# Fitting two helices to the loops of a hydrolase

How does a protein grip a surface made mostly of loops, where acidic side chains lie among prolines, valines and a tryptophan? Nonpolar groups favor burial, while charges give up water reluctantly unless they find a partner. This is the problem posed by our target, a hydrolase from Actinomycetota.

Target sequence: MAYLIIHGAEGSGPEHWQTWIAGRLRERGLEVSYPELPDADAPRLDRWLAALHDELERLPAAETTVLCHSIGSLLWLHHDGVEVARALLVAPPQPDVEVPPAVGFRPAPRGRSAARETRFVCSTDDPWCPPETSRSMAEALGAPIDWIEHGGHINTDAGFGPWPTLEAWCLVEAERLQG

Our minibinder has 72 residues, with two helices joined by a loop.

Starting design: MTKAELKSLFVDAMRNNILVAASKIRAIRENNPSDDLDELDEGDREIYEEVADDYKATQKGLRKLRKELFGQ

Predicted starting complex, target first:
């Protein structure tokens, strides 16, 4: 089982849950790819798709779980290539957002995720995406959502560093995520 | 005002800043012959960059103030 971690704009700092989970999975001897995507403070879709493609070529894609945050989740929705085992889409911005950095990723396609299983984790008060829009994105895929009440953007500022239910879900020891 | 209510106001402020900036950027795009931001003339590009910079500075300021007030 391999893991691919796709950060959002500006990258994920040392206290971010993505950095935490990378460390936890590596400590268990699991294969983890956590690429630093190009120009993360001004991301470009074409450059990020190329980087995603390169990483998936190096991984056993059919046995890979992809963990995406924010714009990284929108990037995944644009991916029209090799299918992975699982995709976790955490706090996607609304797909038609007009501001940088997300504007370069609009409109994110709806209704397809190149994974055998897709799951959303969304916050009830994400400033980047109203909950009805999050629900609509998941419904278009027939994918379940785990809701975090008052989770903000599910980032370091919202208190998401260590995240035990994420680790349990990654290890297939839990079916759901909690905040 | 409770701590929870104050935190909710920060979320609302961040959301409103996003919406205002998005409206301004959409207006620039809709007033051009091309929907391509890379094809904006010099004047419109300068306005777009100012809107984007103001939006980013405001988001950063809100995050900094929240961290100073709540340690997060």
């Amino acid at each position: 089982m391999a893991y691919l971690i796709i950060h959002g704009a500006e990258g994920s700092g040392p206290e971010h849950w993505q950095t935490w989970i990378a460390g936890r999975l590596r400590e268990r001897g699991l294969e983890v790819s956590y690429p630093e995507l190009p120009d993360a403070d001004a991301p470009r879709l074409d450059r990020w798709l190329a980087a995603l493609h390169d990483e998936l070529e190096r991984l056993p894609a059919a046995e890979t779980t992809v963990l995406c945050h924010s714009i990284g989740s929108l990037l995944w929705l644009h991916h029209d290539g090799v299918e992975v085992a699982r995709a976790l889409l955490v706090a996607p911005p609304q797909p038609d957002v007009e501001v940088p950095p997300a504007v370069g990723f609009r409109p994110a396609p709806r209704g397809r995720s190149a994974a055998r299983e897709t799951r959303f984790v969304c916050s009830t008060d994400d400033p980047w995406c109203p909950p009805e829009t999050s629900r609509s994105m998941a419904e278009a895929l027939g994918a379940p959502i785990d809701w975090i009440e008052h989770g903000g953007h599910i980032n370091t500022d919202a208190g998401f560093g260590p995240w035990p239910t994420l680790e349990a879900w990654c290890l297939v020891e839990a079916e759901r995520l909690q905040g | 005002m409770t701590k929870a209510e104050l935190k909710s106001l920060f979320v609302d402020a961040m959301r409103n800043n996003i919406l205002v900036a998005a409206s301004k950027i959409r207006a620039i795009r809709e007033n051009n012959p091309s929907d391509d931001l890379d094809e904006l003339d010099e004047g419109d590009r300068e306005i777009y960059e100012e809107v984007a910079d103001d939006y980013k500075a405001t988001q950063k300021g809100l995050r900094k103030l929240r961290k100073e007030l709540f340690g997060q």

Every structure here is computed, and every verdict on binding comes from those models rather than from measurement. Each step alters the parent sequence, meaning the best design so far. Changes always belong to the binder.

## The face of helix 1

Q: Binder R15 rests on target P127 and P130 and hydrogen-bonds to Q94 and the P127 backbone. Binder R29 forms a salt bridge with target E98, near the like-charged R106. Would you expect R15→L + R29→I to help engagement?

A: No, it should hinder engagement severely. The model cannot place the binder reliably. Neither new side chain can supply a hydrogen bond or a charge, a plausible cause, though we cannot divide the blame. The parent sequence stays.

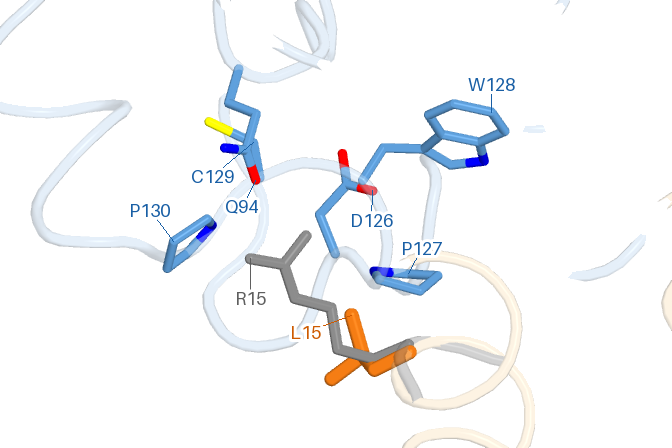
R15→L, overlaid on the earlier pose near target Q94, P127 and P130, with the old side chain gray, the new one orange and target residues blue. Here and below, any dashes link polar atoms that lie close in one sampled model; the description keeps to bonds found in a majority of the models.

Q: Binder A21 only grazes target V99, and R66, on helix 2, only grazes target D157. Is the A21→W + R66→F variant worth pursuing?

A: No, it is predicted to bind far worse, and its placement is uncertain. Tryptophan may be too bulky beside V99, or phenylalanine may be a poor neighbor for an acid. Both changes are dropped.

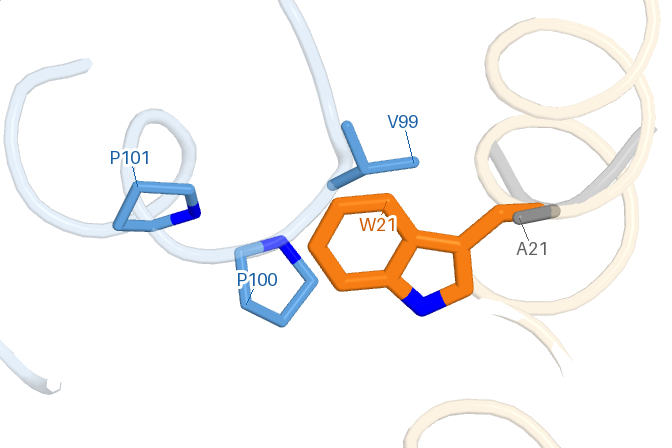
A21→W, overlaid on the earlier pose beside target V99, P100 and P101.

## The connecting loop

Q: Binder D35 makes only glancing contact with target R106. Is D35→G better, worse or the same for binding?

A: Better, by prediction, and it enters the parent sequence. G35 has no lasting target contact, but elsewhere binder I18 reaches target V99, and binder R26 and R63 form salt bridges with E98 and D157. Binder Y55 loses a hydrogen bond to the target's P100 backbone. Glycine allows unusual backbone angles, so the loop may let the helices settle differently.

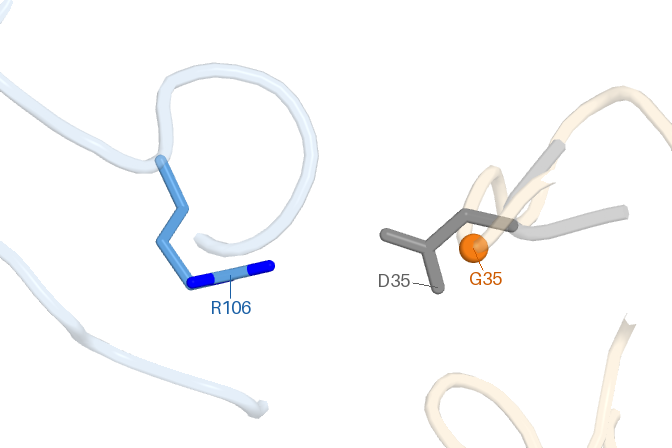
D35→G near target R106.

## Around target P127 and W128

Q: Binder M14 lies against target P127 and W128. Binder Y55, on helix 2, touches V99 and P100 and hydrogen-bonds to W128. What outcome do you expect from M14→E + Y55→F?

A: Binding is likely improved, and both changes are carried forward. E14 keeps the P127 contact and hydrogen-bonds to W128, while F55 sits against V99 and W128. Binder R66 also gains a salt bridge with target D157. Glutamate seems to inherit the polar job, leaving the ring purely nonpolar, but neither change can claim the credit alone.

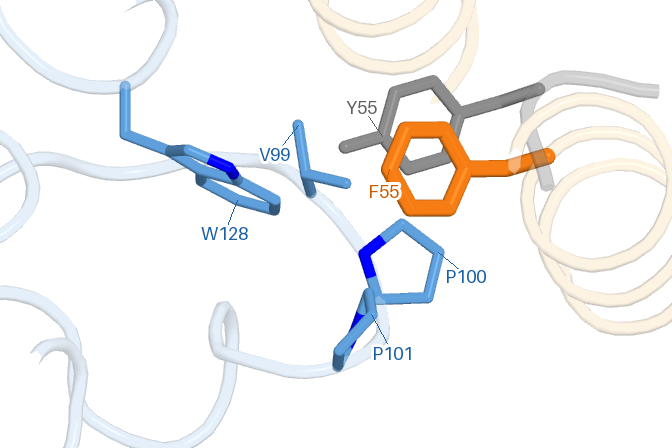
Y55→F among target V99, P100, P101 and W128.

Q: Binder I18 nestles against target P127 and W128, and binder R26 pairs with target E98. Would swapping in I18→W + R26→H improve our candidate?

A: No, the prediction is a large setback, so we discard it. W18 contacts Q94, V97, V99, W128 and the E98 backbone, but leaves P127, and the binder shifts. H26 makes no consistent contact, and binder E14 loses its hydrogen bond. The big ring may displace the helix while histidine, usually neutral, forfeits the salt bridge.

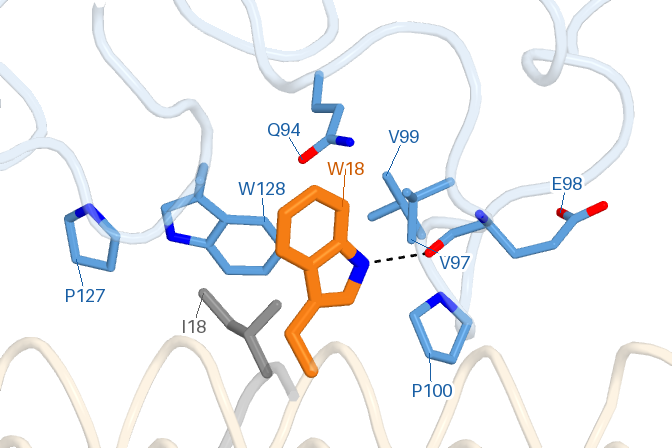
I18→W amid target Q94, V97, E98, V99, P127 and W128.

Q: Binder R15 now leans on target P127. If R15→I were the only difference from the parent sequence, would binding remain the same?

A: No, predicted binding would fall sharply, with no trustworthy placement. R15 stays. That one contact hardly explains so large an effect. Perhaps arginine's reach and polar tip matter, which would also fit the earlier variant containing leucine.

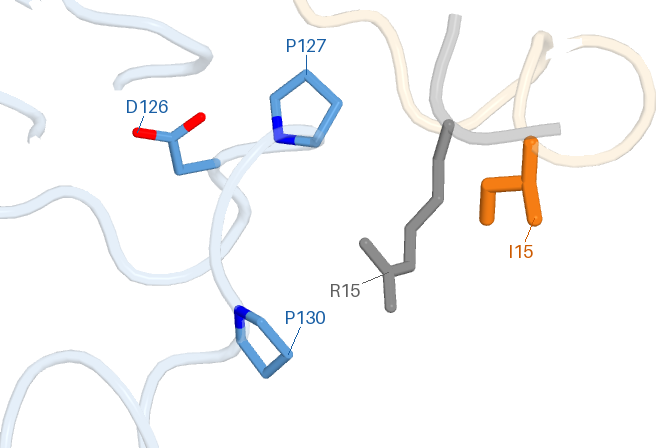
R15→I, overlaid on the earlier pose near target D126, P127 and P130.

## From target E98 across to W128

Q: Binder I25 covers target E98, V99 and P100. Would you expect I25→N to help engagement?

A: No, it should hinder engagement, and I25 is retained. N25 touches E98 and hydrogen-bonds to its backbone, but releases V99 and P100. Binder E14 also loses its bond to target W128. A new hydrogen bond apparently does not repay the lost nonpolar contact.

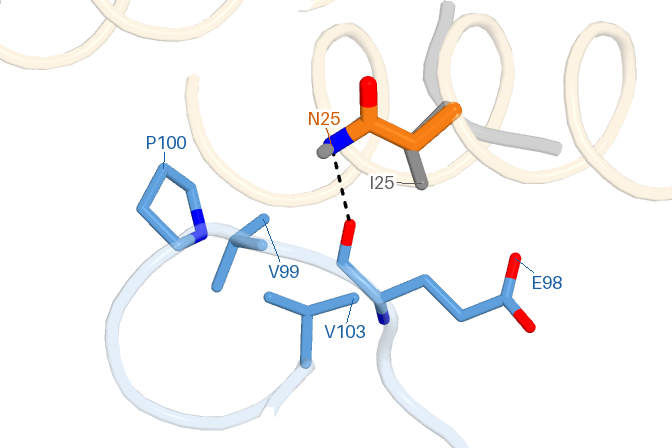
I25→N beside target E98, V99, P100 and V103.

Q: Binder E14 touches target P127 and hydrogen-bonds to W128. Is E14→D worth pursuing?

A: Not for binding, which is predicted to be about unchanged, so E14 remains. The shorter D14 keeps P127 but loses the W128 bond, while binder K56 gains one to the target's D41 backbone. Either that compensates, or the W128 bond is not decisive alone.

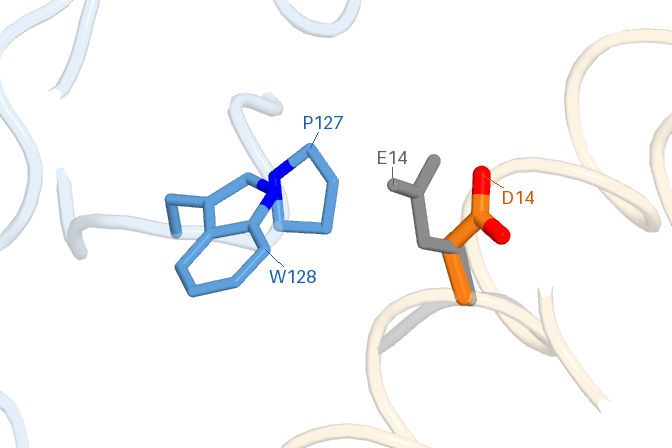
E14→D next to target P127 and W128.

Q: On helix 2, binder Y48 rests on target P100, and F55 on V99 and W128. Is Y48→F + F55→Y better, worse or the same?

A: Worse, in the prediction, and neither is kept. Both rings retain their partners, but binder E14 loses its bond to W128. The restored hydroxyl at 55 might disturb that region, or the one removed from 48 might matter. The contacts do not settle it.

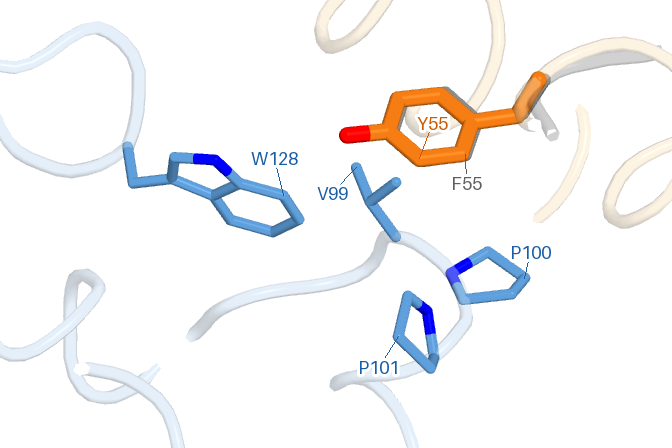
F55→Y among target V99, P100, P101 and W128.

Q: Binder R29 lies against target R106 despite their like charges, and binder A52 touches target P100. What outcome do you expect from R29→K + A52→Y?

A: Binding is likely impaired, greatly so, and the parent sequence stands. K29 forms a salt bridge with E98, and Y52 reaches P100, P101 and the D41 backbone. But the binder shifts, breaking its R26 salt bridge and E14 hydrogen bond. Tyrosine may overfill alanine's space, although lysine could also contribute by competing for E98.

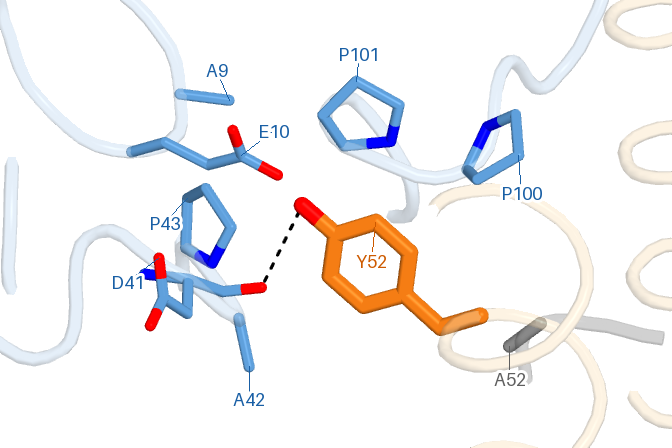
A52→Y near target D41, P100 and P101.

## Helix 1 beside P127 and W128

Q: Binder I18 contacts target P127 and W128, while binder N31 has no regular partner on the target. Would swapping in I18→K + N31→E improve our candidate?

A: No, a large setback is predicted, with no dependable binding arrangement, and both are dropped. Burying lysine's charge against proline and tryptophan is the likelier cost, though extra negative charge at 31 may not suit this acidic site either.

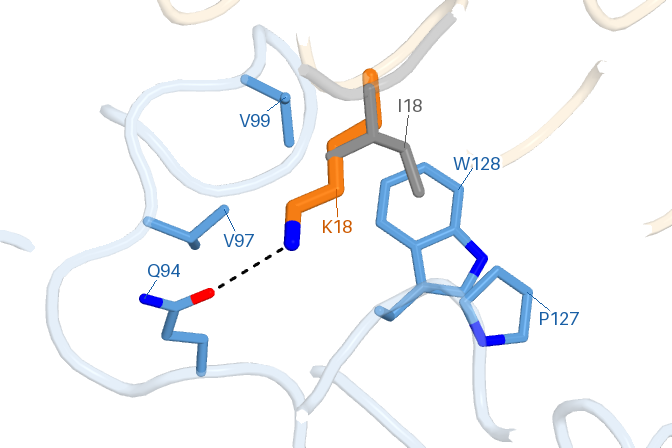
I18→K near target Q94, V97, V99, P127 and W128.

Q: Consider binder I18 again, against target P127 and W128. If I18→M were the only difference, would binding remain the same?

A: No, modelled binding would decrease greatly, so isoleucine stays. M18 touches both residues and V99 too, yet binder R15 leaves P127 and E14 loses its bond to W128. Being nonpolar seems insufficient. Isoleucine's compact, branched shape, absent from methionine, lysine and tryptophan, may seat its neighbors.

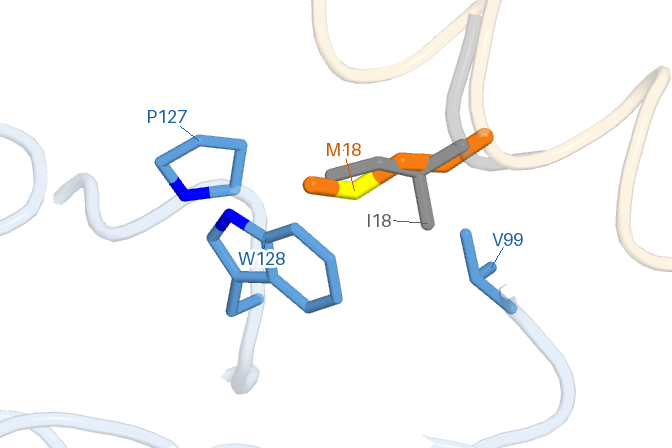
I18→M against target V99, P127 and W128.

## The acidic flanks, E98 and D157

Q: Binder I25 spans target E98, V99 and P100, while F70, on helix 2, makes no sustained target contact. Would you expect I25→V + F70→L to help engagement?

A: Yes, it should help, and both join the parent sequence. V25 keeps E98 and P100 but gives up V99, and binder R29 stops pressing on target R106. L70 also stays off the target. Valine may fit more comfortably while remaining nonpolar, unlike asparagine, but an indirect effect of L70 cannot be excluded.

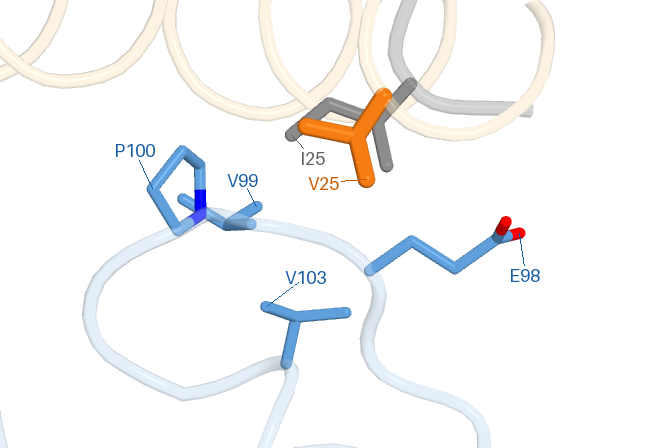
I25→V beside target E98, V99, P100 and V103.

Q: Binder R26 lies along target E98 and forms a salt bridge with it. Is R26→Y worth pursuing?

A: No, it is predicted to bind worse, so R26 stays. Y26 merely brushes E98. The missing charge pair is the likely reason, consistent with the earlier variant containing H26.

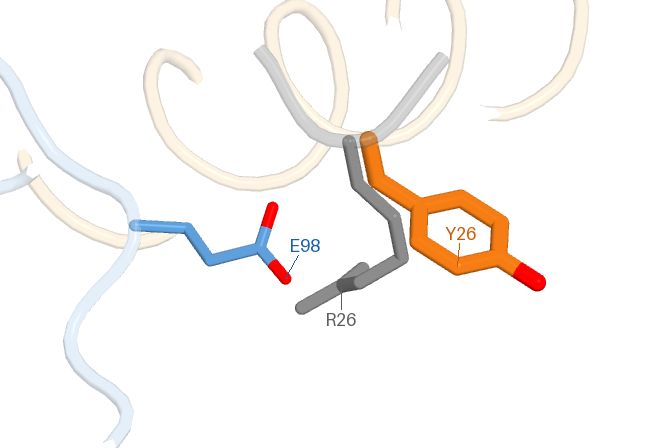
R26→Y near target E98.

Q: Binder R63 forms a salt bridge with target D157. Is R63→K better, worse or the same?

A: About the same, as modelled, and the parent sequence keeps R63. K63 preserves the salt bridge, suggesting that positive charge matters more here than arginine's particular shape.

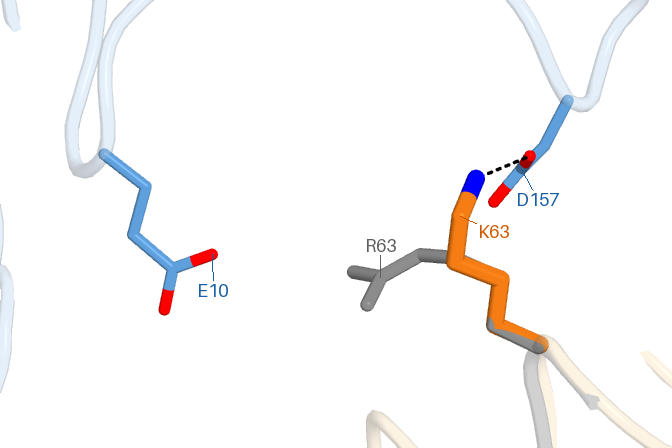
R63→K near target E10 and D157.

## The whole interface

The best design carries M14→E + I25→V + D35→G + Y55→F + F70→L. It is predicted to bind far better than the start, with a confidently modelled interface.

Final design: MTKAELKSLFVDAERNNILVAASKVRAIRENNPSGDLDELDEGDREIYEEVADDFKATQKGLRKLRKELLGQ

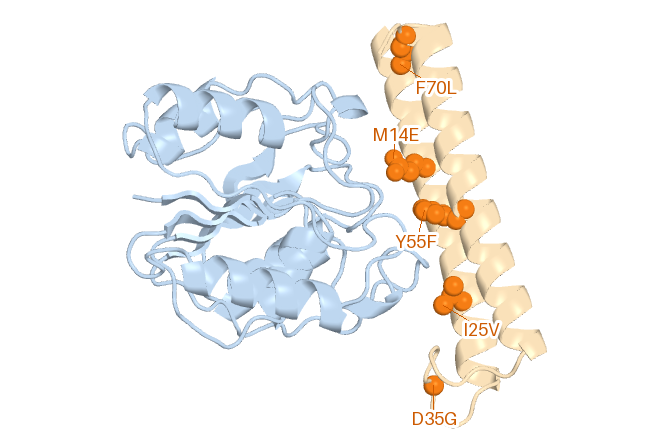
The final complex, with the target pale blue, the binder pale orange and side chains that differ from the start as orange spheres.

What does this target want? The predictions favor closely fitted nonpolar side chains over its V99, P100, P127 and W128. On the binder, that means isoleucine at 18, a small branched residue at 25 and, alongside E14, phenylalanine at 55. Binder V11, L37, Y48 and A52 extend that packing.

Around this center, the models favor arginine at 15 by target D125 and P127, arginine at 26 for E98, and arginine or lysine at 63 for D157. Position 14 accepts either acid, and glycine suits the loop at 35.

They disfavor replacing I18, even with methionine, making 25 polar, or removing the charge at 15 or 26. Large rings at 21 and 52 are also suspect, though tested only with other changes. Extra contacts are a poor bargain in these models when they unseat the existing ones.